# Fitting an antibody Fv to a DUF951 protein

The surface this antibody covers, on a DUF951 domain-containing protein from Bacillota, is made of two cysteine-bearing loops and the strands beside them. The loops offer histidine and proline rings and exposed backbone, while the strands add charged and hydrophobic side chains.

Target sequence: MLVRYEVGDIVKMKKSHPCGSDRWEITRTGIDFGLKCIGCGRYVLVPRPKFEKAVKEIVEHKAT

Starting Fv: VH: QVQLVQSGAEVKKPGASVKVSCKASGYTNIHQLMHWVRQAPGQGLEWMGWILPADGKTNYAQKVQGRVTMTADTSTSTAYMDLRSLRSDDTAVYYCARIAGDVFMAVWGQGTTVTVSS VL: DIVMTQTPLSLSVTPGQPASISCKSSQSLLDDDGVDYLYWYLQKPGQPPQLLIYEASNRFSGVPDRFSGSGSGTDFTLKISRVEAEDVGIYYCMQSFDSRGTFGQGTKVEIK

Folding the sequences together gives this model.
């Protein structure tokens, strides 16, 4: 299953971040994904395979 | 430059309910949590819970579990905290707080004084 | 449940002298990426709390550099290098590690 992820998309993760939020903004795509927690602002860089296993769904696409 | 503006002071009798509103202006995001914190006179800050406006998910402090309902109206950027079965020890200033500039709980409302007296 | 313990609960400080406040958590606040979910707030008389330090050691925008945060895991310290009259109020540590916002008891700072 191929899902197209774009910078600016908001995703819901399967697990909540320690701050309580499960919503992340994609800040970078590619072999690694840049993610910003919407609940606390924390940035992380996650390998694409790990990201794809952790994501539950895209909850908002960034409009062009 | 998010601002949080809360509803005005309330005086209530024991057993009544109170609903405090918190309107966000400026940049808002329905995926960001709104926290509620209260402070009894002369006491410390007590976290009450949060709501995620996007889907209505909530997390309540155990002390108020069963008596509190938090809701949000995304069309008006307003969050609500409804506290039922009021007791005299619910007398407090109630604050809303949220993320600002990617920093957790960096912006706070002005506070709403709720007085519960017979 | 994470319990936050502040010491001392009250400080009386001569103007221009340093002050130090300890905050201890019942569990580590350090996540896998090396970030401590610990925050410091000041509540001046009659005002809502204002953020001073986020993630244990980062000064929030507009906070004077006389405020500094340190520590990791379970033990954290807020220092004021030179206390000024405008620093009077109640200081709270707060954690956000367990999807909740738990505050310490507060430390009242007064000028003597």
């Amino acid at each position: 299953m191929l899902v197209r992820y774009e910078v600016g998309d908001i995703v819901k993760m399967k697990k909540s971040h320690p701050c309580g939020s499960d919503r992340w903004e994609i800040t970078r795509t590619g072999i690694d994904f840049g993610l910003k927690c919407i609940g606390c602002g924390r940035y992380v860089l996650v390998p694409r395979p790990k990201f794809e296993k952790a994501v539950k769904e895209i909850v908002e696409h960034k409009a062009t | 430059q998010v601002q949080l503006v809360q509803s005005g002071a309330e005086v209530k009798k024991p057993g009544a309910s109170v609903k405090v509103s918190c309107k966000a202006s400026g940049y808002t995001n329905i995926h960001q949590l709104m926290h509620w914190v209260r402070q009894a006179p002369g006491q410390g800050l007590e976290w009450m819970g949060w709501i995620l406006p996007a889907d209505g998910k909530t997390n309540y402090a155990q002390k108020v579990q069963g008596r509190v309902t938090m809701t949000a109206d995304t069309s008006t950027s307003t969050a609500y905290m409804d506290l039922r079965s009021l007791r005299s020890d619910d007398t407090a200033v109630y604050y809303c707080a949220r993320i600002a500039g990617d920093v957790f709980m960096a912006v706070w409302g002005q506070g709403t004084t709720v007085t519960v007296s017979s | 449940d994470i319990v936050m313990t502040q010491t001392p609960l009250s400080l009386s400080v001569t103007p221009g002298q340093p002050a130090s406040i300890s905050c201890k958590s019942s569990q580590s606040l350090l996540d896998d990426d090396g970030v401590d979910y610990l925050y410091w707030y000041l509540q001046k008389p009659g005002q809502p709390p204002q953020l001073l330090i986020y993630e244990a050691s980062n000064r929030f925008s507009g906070v004077p550099d006389r405020f500094s945060g340190s520590g990791s895991g379970t033990d954290f310290t807020l220092k004021i290098s030179r206390v000024e009259a405008e620093d009077v109020g109640i200081y709270y540590c707060m954690q956000s590690f367990d999807s909740r916002g738990t505050f310490g008891q507060g430390t009242k700072v007064e000028i003597k």

Numbering runs sequentially along each chain. Antibody residues carry the label VH or VL, and unlabelled residues belong to the target. Each variant is made from the best design so far, called the parent. All structures and effects here come from computation, not from experiment.

## 1. VL D33G/F97T

Q: What happens when VL D33G/F97T removes a carboxylate and an aromatic ring?

A: The pair is predicted to be harmful. In the parent, VL Asp33 forms a salt bridge with the target's Arg42, and VL Phe97 rests against Pro18. The variant cannot be placed reliably on the target, and either loss could be responsible.

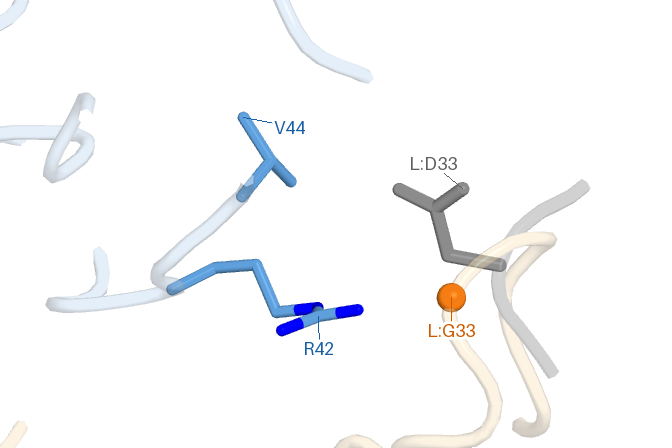
VL D33G beside Arg42 and Val44, with the old side chain gray, the new one orange and target residues blue. Here and below, any dashes link polar atoms that lie close in one sampled model; the discussion ignores those that don't recur across predictions.

## 2. VH L33N and VL D33I/Y37F/S99D

Q: How does VH L33N fare with VL D33I/Y37F/S99D?

A: This set is predicted to be very harmful, and it yields no dependable model of the complex. VL Ile33 cannot form a salt bridge with Arg42, and VL Phe37 lacks the hydroxyl likely behind the hydrogen bond to His17. The parent's VH Leu33 only grazes Cys19, Gly20 and Ser21, while VL Ser99 bonds to Pro18 through its backbone. No single mutation can be blamed.

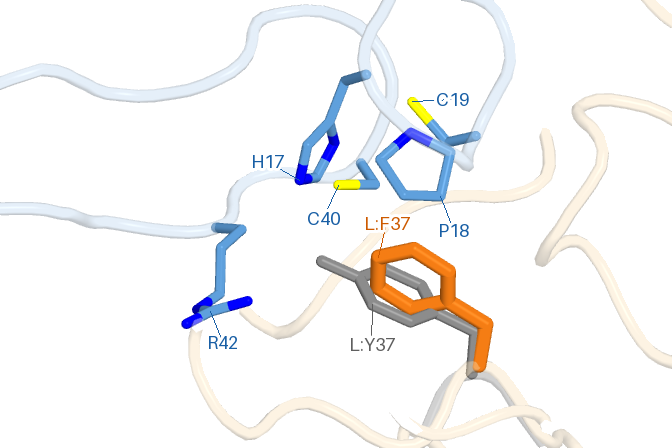
VL Y37F, laid onto the parent's pose, near His17, Pro18 and Arg42.

## 3. VH H31Y and VL V35Y

Q: What comes of adding tyrosines through VH H31Y and VL V35Y?

A: Together they are predicted to be harmful. VH His31 lies against Ile10, Arg23, Ile38 and Val59 and hydrogen-bonds to Arg23 and Glu60, while VL Val35 touches Arg42. Larger rings may crowd either site, though the variant's placement is too uncertain to tell.

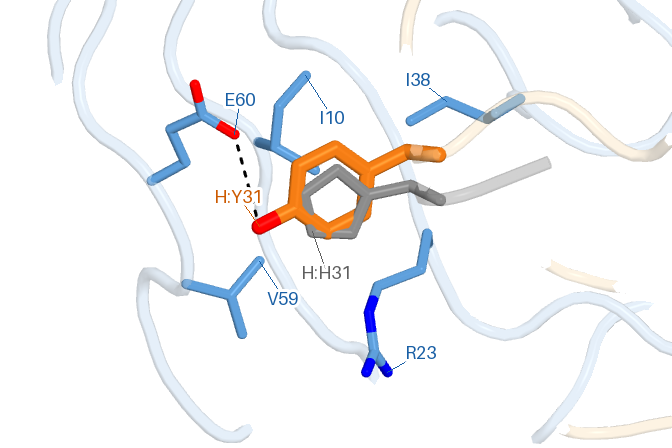
VH H31Y among Ile10, Arg23, Ile38, Val59 and Glu60.

## 4. VL D33P

Q: What does VL D33P do alone?

A: Proline here is predicted to be harmful. No trustworthy pose emerges, but the charge that paired with Arg42 is gone. That loss is shared with the earlier glycine and isoleucine variants, suggesting that the salt bridge matters, although proline may also distort the loop.

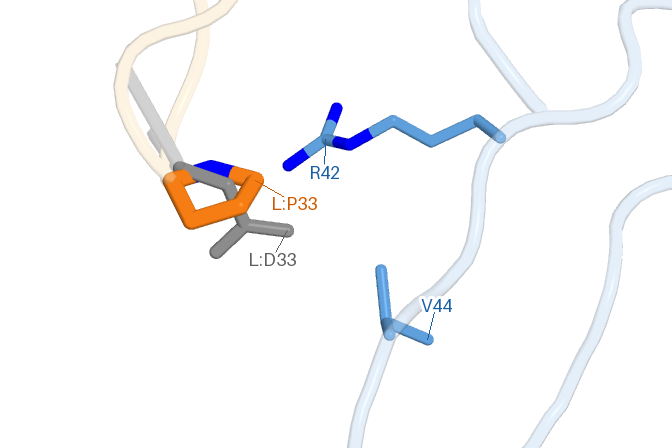
VL D33P, superimposed on the parent's pose, beside Arg42 and Val44.

## 5. VL F97L

Q: How does VL F97L, an exchange of hydrophobic side chains, turn out?

A: It is predicted to be harmful, and the variant's position on the target is unresolved. Aromatic faces stack well against proline, so VL Phe97 may suit Pro18 better than a branched leucine does.

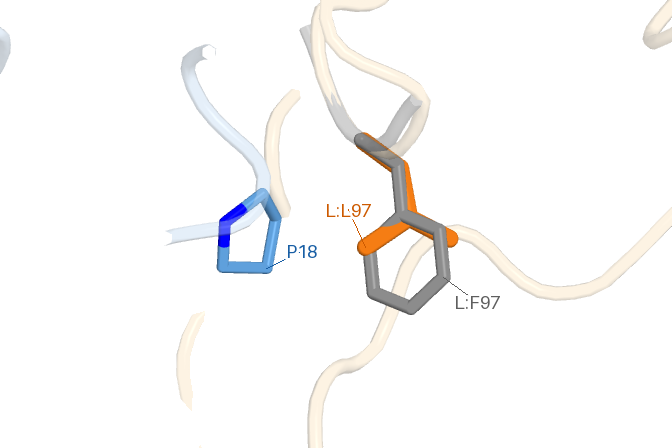
VL F97L next to Pro18.

## 6. VL Y37L

Q: What follows from VL Y37L?

A: The mutation is predicted to be harmful. VL Tyr37 both presses against His17 and hydrogen-bonds to it. Leucine has neither the ring nor the hydroxyl, which may be why no convincing complex is found.

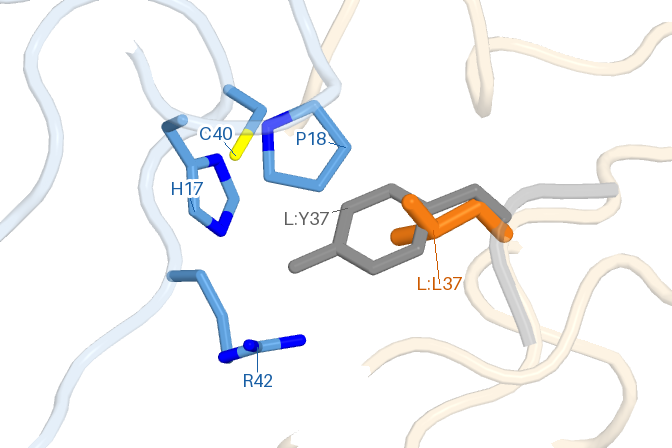
VL Y37L with His17, Pro18, Cys40 and Arg42.

## 7. VH H31N

Q: What is the effect of the smaller polar side chain in VH H31N?

A: Asparagine is predicted to be harmful, and its contacts cannot be assigned with confidence. An amide can hydrogen-bond, but it probably cannot both reach Arg23 and Glu60 and cover Ile10 and Val59 as the histidine ring does.

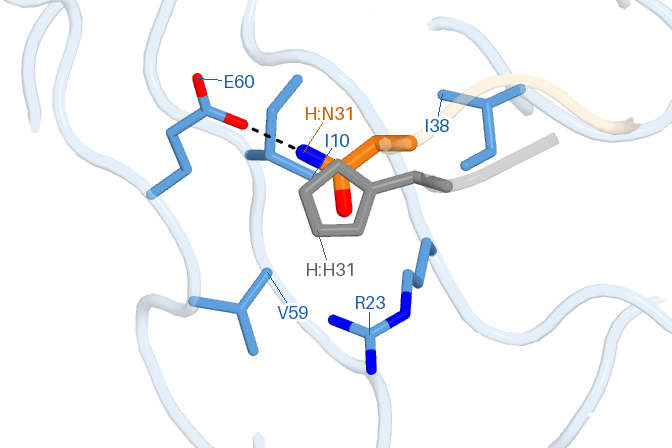
VH H31N facing Ile10, Arg23, Ile38, Val59 and Glu60.

## 8. VL E55D/F97M

Q: VL E55D/F97M keeps one position acidic and the other hydrophobic. What results?

A: The combination is predicted to be harmful, with no reliable pose. VL Glu55 only brushes Cys40 in the parent, whereas VL Phe97 sits against Pro18. Losing the ring would fit the leucine result, but the shorter acid may contribute too.

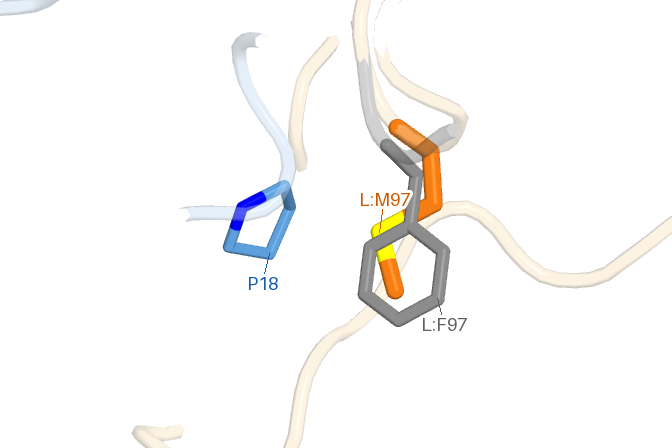
VL F97M alongside Pro18.

## 9. VL S99E

Q: How does the design respond to VL S99E?

A: Glutamate is predicted to be helpful, and this variant becomes the parent. VL Glu99 keeps serine's backbone hydrogen bond to Pro18 and also reaches Ser16 and Gly20. Meanwhile, VH Leu33 settles against Gly20 and Ser21. The gain plausibly comes from fuller coverage of this target loop. Aspartate appeared here only among other mutations, so the two acids cannot be compared directly.

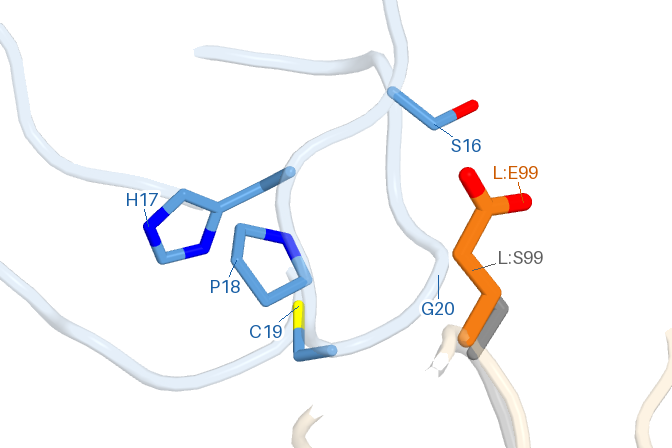
VL S99E along the target loop from Ser16 to Gly20.

## 10. VH I99L and VL S96V

Q: What do VH I99L and VL S96V do together?

A: They are predicted to be harmful. VH Leu99 retains isoleucine's contact with Cys40 and adds Gly39, while VL Val96 touches Cys19 without serine's backbone hydrogen bond to it. Elsewhere, VH Leu33 leaves Gly20, VH Phe104 leaves Cys19, and VL Asp33 loses a backbone hydrogen bond to Arg42. These scattered losses suggest a shifted fit that cannot be traced to either mutation alone.

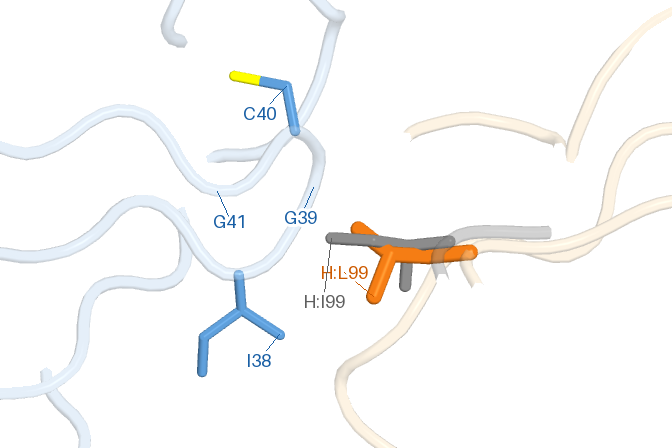
VH I99L beside Ile38, Gly39, Cys40 and Gly41.

## 11. VH L52A and VL D31Y/V35A/S96N

Q: Where does VH L52A with VL D31Y/V35A/S96N lead?

A: The set is predicted to be helpful, and all four mutations carry forward. VL Tyr31 lies against Pro18, which aspartate scarcely reached. VL Ala35 maintains contact with Arg42, and VL Glu55 gains a salt bridge to that arginine. VL Asn96 touches Cys19 without serine's backbone bond, and VH Ala52 gives up leucine's contact with Arg23.

VH Leu33 also loses Gly20, VH Phe104 loses Cys19, and VL Glu99 loses Ser16. The new ring contact and charge pair may outweigh these costs, but no mutation is isolated.

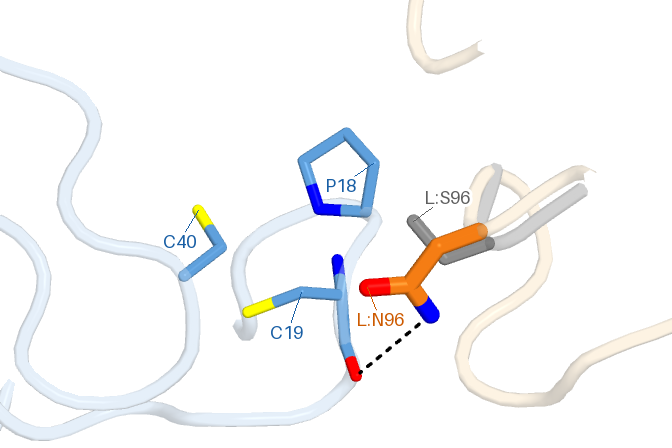
VL S96N near Pro18, Cys19 and Cys40.

## 12. VH H31Y/L33D

Q: How does VH H31Y/L33D compare with the parent?

A: It is predicted to be very harmful, leaving no credible pose. Tyrosine again replaces the histidine that bonds to Arg23 and Glu60. VH Leu33 only skims Cys19, Ser21 and Gly39, but aspartate there might bury a charge without a partner.

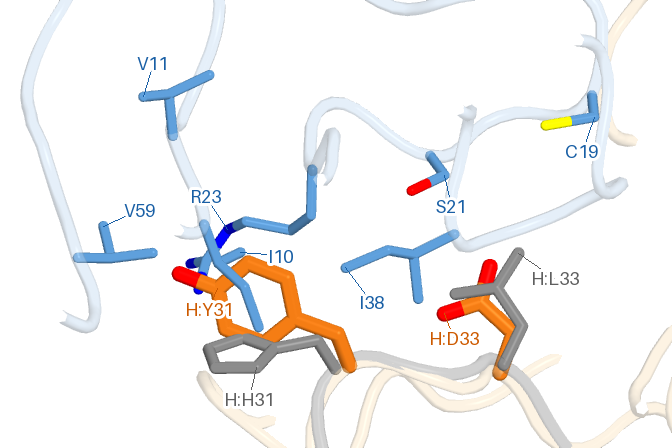
VH H31Y/L33D, overlaid on the parent's pose, with Ile10, Cys19, Ser21, Arg23 and Val59.

## 13. VH N29I/K57S and VL Y37V/N96T

Q: What about VH N29I/K57S combined with VL Y37V/N96T?

A: This variant is predicted to be strongly harmful. VL Val37 loses tyrosine's packing and hydrogen bond with His17, and VL Thr96 hardly reaches Cys19, where asparagine rested. Both VH positions had only marginal contacts and gain nothing. New packing of VH Leu33 on Gly20, VH Phe104 on Cys19 and VL Tyr31 on His17 does not compensate. Given variant 6, losing VL Tyr37 is a likely contributor.

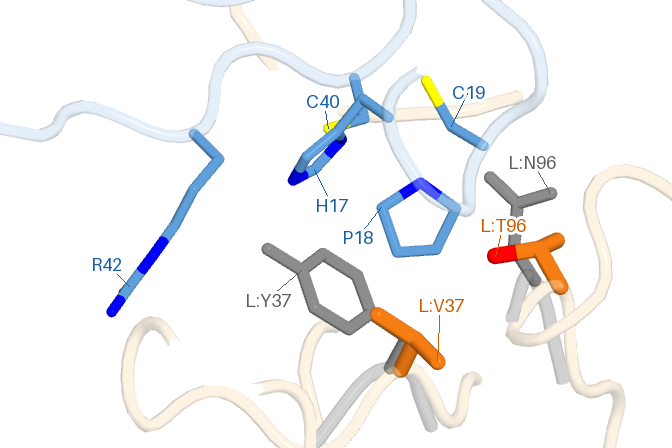
VL Y37V/N96T with His17, Pro18, Cys19, Cys40 and Arg42.

## 14. VH Q32H/D102G

Q: What happens when VH Q32H/D102G adds a ring and removes a charge?

A: The pair is predicted to be helpful and joins the parent. VH His32 touches Ile38 as glutamine did. VH Gly102 gives up aspartate's packing and salt bridge with Lys36, but VH Phe104 gains a backbone-to-backbone hydrogen bond with Cys40. Glycine's flexibility may let CDR-H3 adopt that arrangement, though the histidine could share the credit.

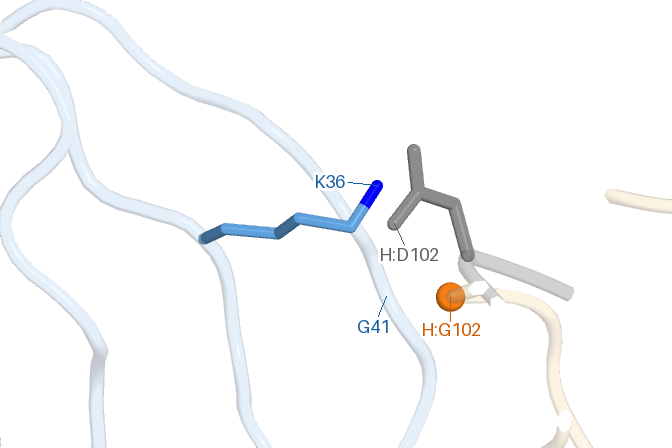
VH D102G beside Lys36 and Gly41.

## 15. VH H32E/I99E

Q: How do the glutamates of VH H32E/I99E fare?

A: They are predicted to be severely harmful. VH Glu32 still meets Ile38, and VH His31 regains contact with it. However, VH Glu99 loses isoleucine's packing against Cys40 and only grazes Lys36, Ile38 and Gly39. An unpaired charge at a hydrophobic contact is a plausible cause.

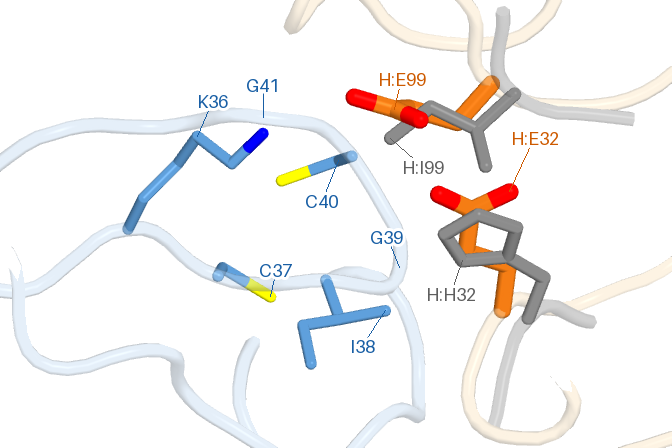
VH H32E/I99E along the target stretch from Lys36 to Gly41.

## 16. VH N29S/A106S

Q: What do the serines of VH N29S/A106S bring?

A: Together they are predicted to be helpful, so both are kept. VH Asn29 had only a glancing contact with Ile10, VH Ala106 had no steady contact, and neither serine engages the target consistently. The contacts do not explain this gain.

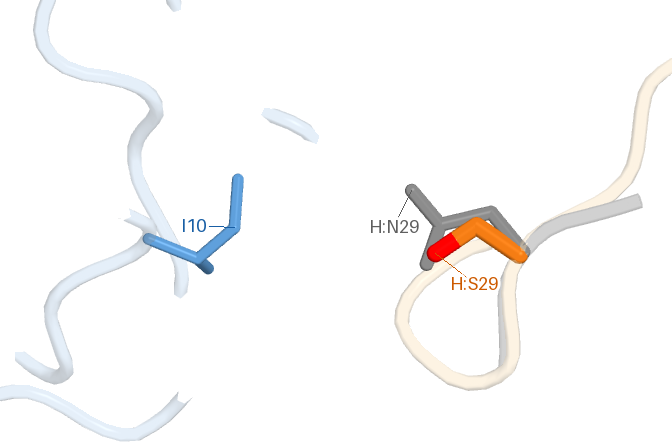
VH N29S with Ile10.

## 17. VH L33R/I99A/F104H and VL D98N

Q: What results from VH L33R/I99A/F104H with VL D98N?

A: The combination is predicted to be very harmful, and the complex cannot be modelled with confidence. VH Ile99 and VH Phe104 both cover Cys40 in the parent, and smaller or more polar replacements probably weaken that cover. Arginine may also crowd Cys19 and Ser21, which VH Leu33 lightly touches. VL Asp98 merely brushes Pro18, but the effects cannot be separated.

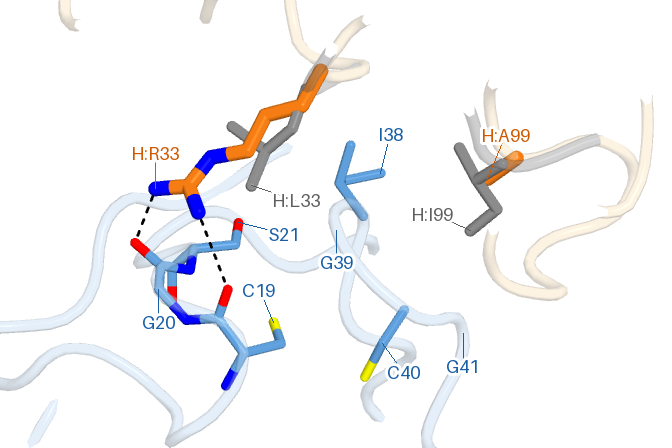
VH L33R/I99A, placed on the parent's pose, near Cys19, Ser21, Ile38 and Cys40.

## The final design

Variant 16 is the best overall, carrying VH N29S/Q32H/L52A/D102G/A106S and VL D31Y/V35A/S96N/S99E. It is predicted to be far better than the start, with moderate confidence in its modelled interface.

Final Fv: VH: QVQLVQSGAEVKKPGASVKVSCKASGYTSIHHLMHWVRQAPGQGLEWMGWIAPADGKTNYAQKVQGRVTMTADTSTSTAYMDLRSLRSDDTAVYYCARIAGGVFMSVWGQGTTVTVSS VL: DIVMTQTPLSLSVTPGQPASISCKSSQSLLYDDGADYLYWYLQKPGQPPQLLIYEASNRFSGVPDRFSGSGSGTDFTLKISRVEAEDVGIYYCMQNFDERGTFGQGTKVEIK

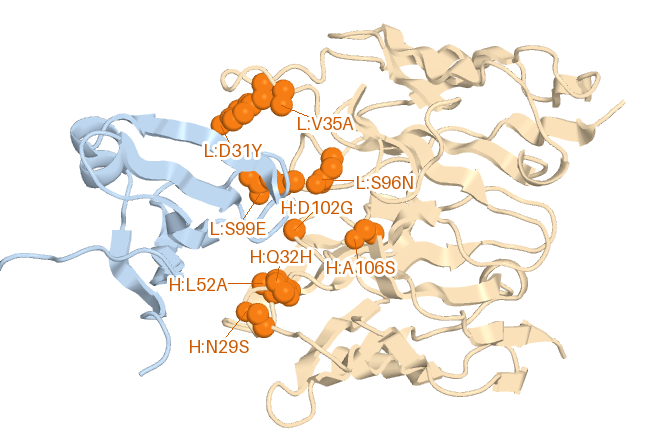
The whole final complex, with the target pale blue, the binder pale orange and side chains that differ from the start as orange spheres.

## What this target wants from a binder

At the target's His17 and Pro18, the predictions favor aromatic residues: VL Tyr37 to pack and hydrogen-bond with the histidine, and VL Tyr31, introduced within a group, against the proline. VL Phe97 is preferred to leucine in the starting design, though it is not a main final contact. VL Glu99 and VL Asn96 extend coverage along this loop, with VH Trp50 against Gly20.

At Cys40, they favor hydrophobic VH Ile99 and VH Phe104, along with a backbone hydrogen bond from the latter. The target's arginines take acidic partners: VL Asp33 and VL Glu55 for Arg42, and VH Asp55 for Arg23. VH His31 supplies a compact polar ring that covers Ile10 and Val59 while bonding to Arg23 and Glu60. The salt bridge to Lys36 appears dispensable.

The predictions most directly disfavor replacing VH His31, VL Asp33, VL Tyr37 or VL Phe97. On the weaker evidence of combined mutations, they also argue against charged side chains at VH positions 33 and 99.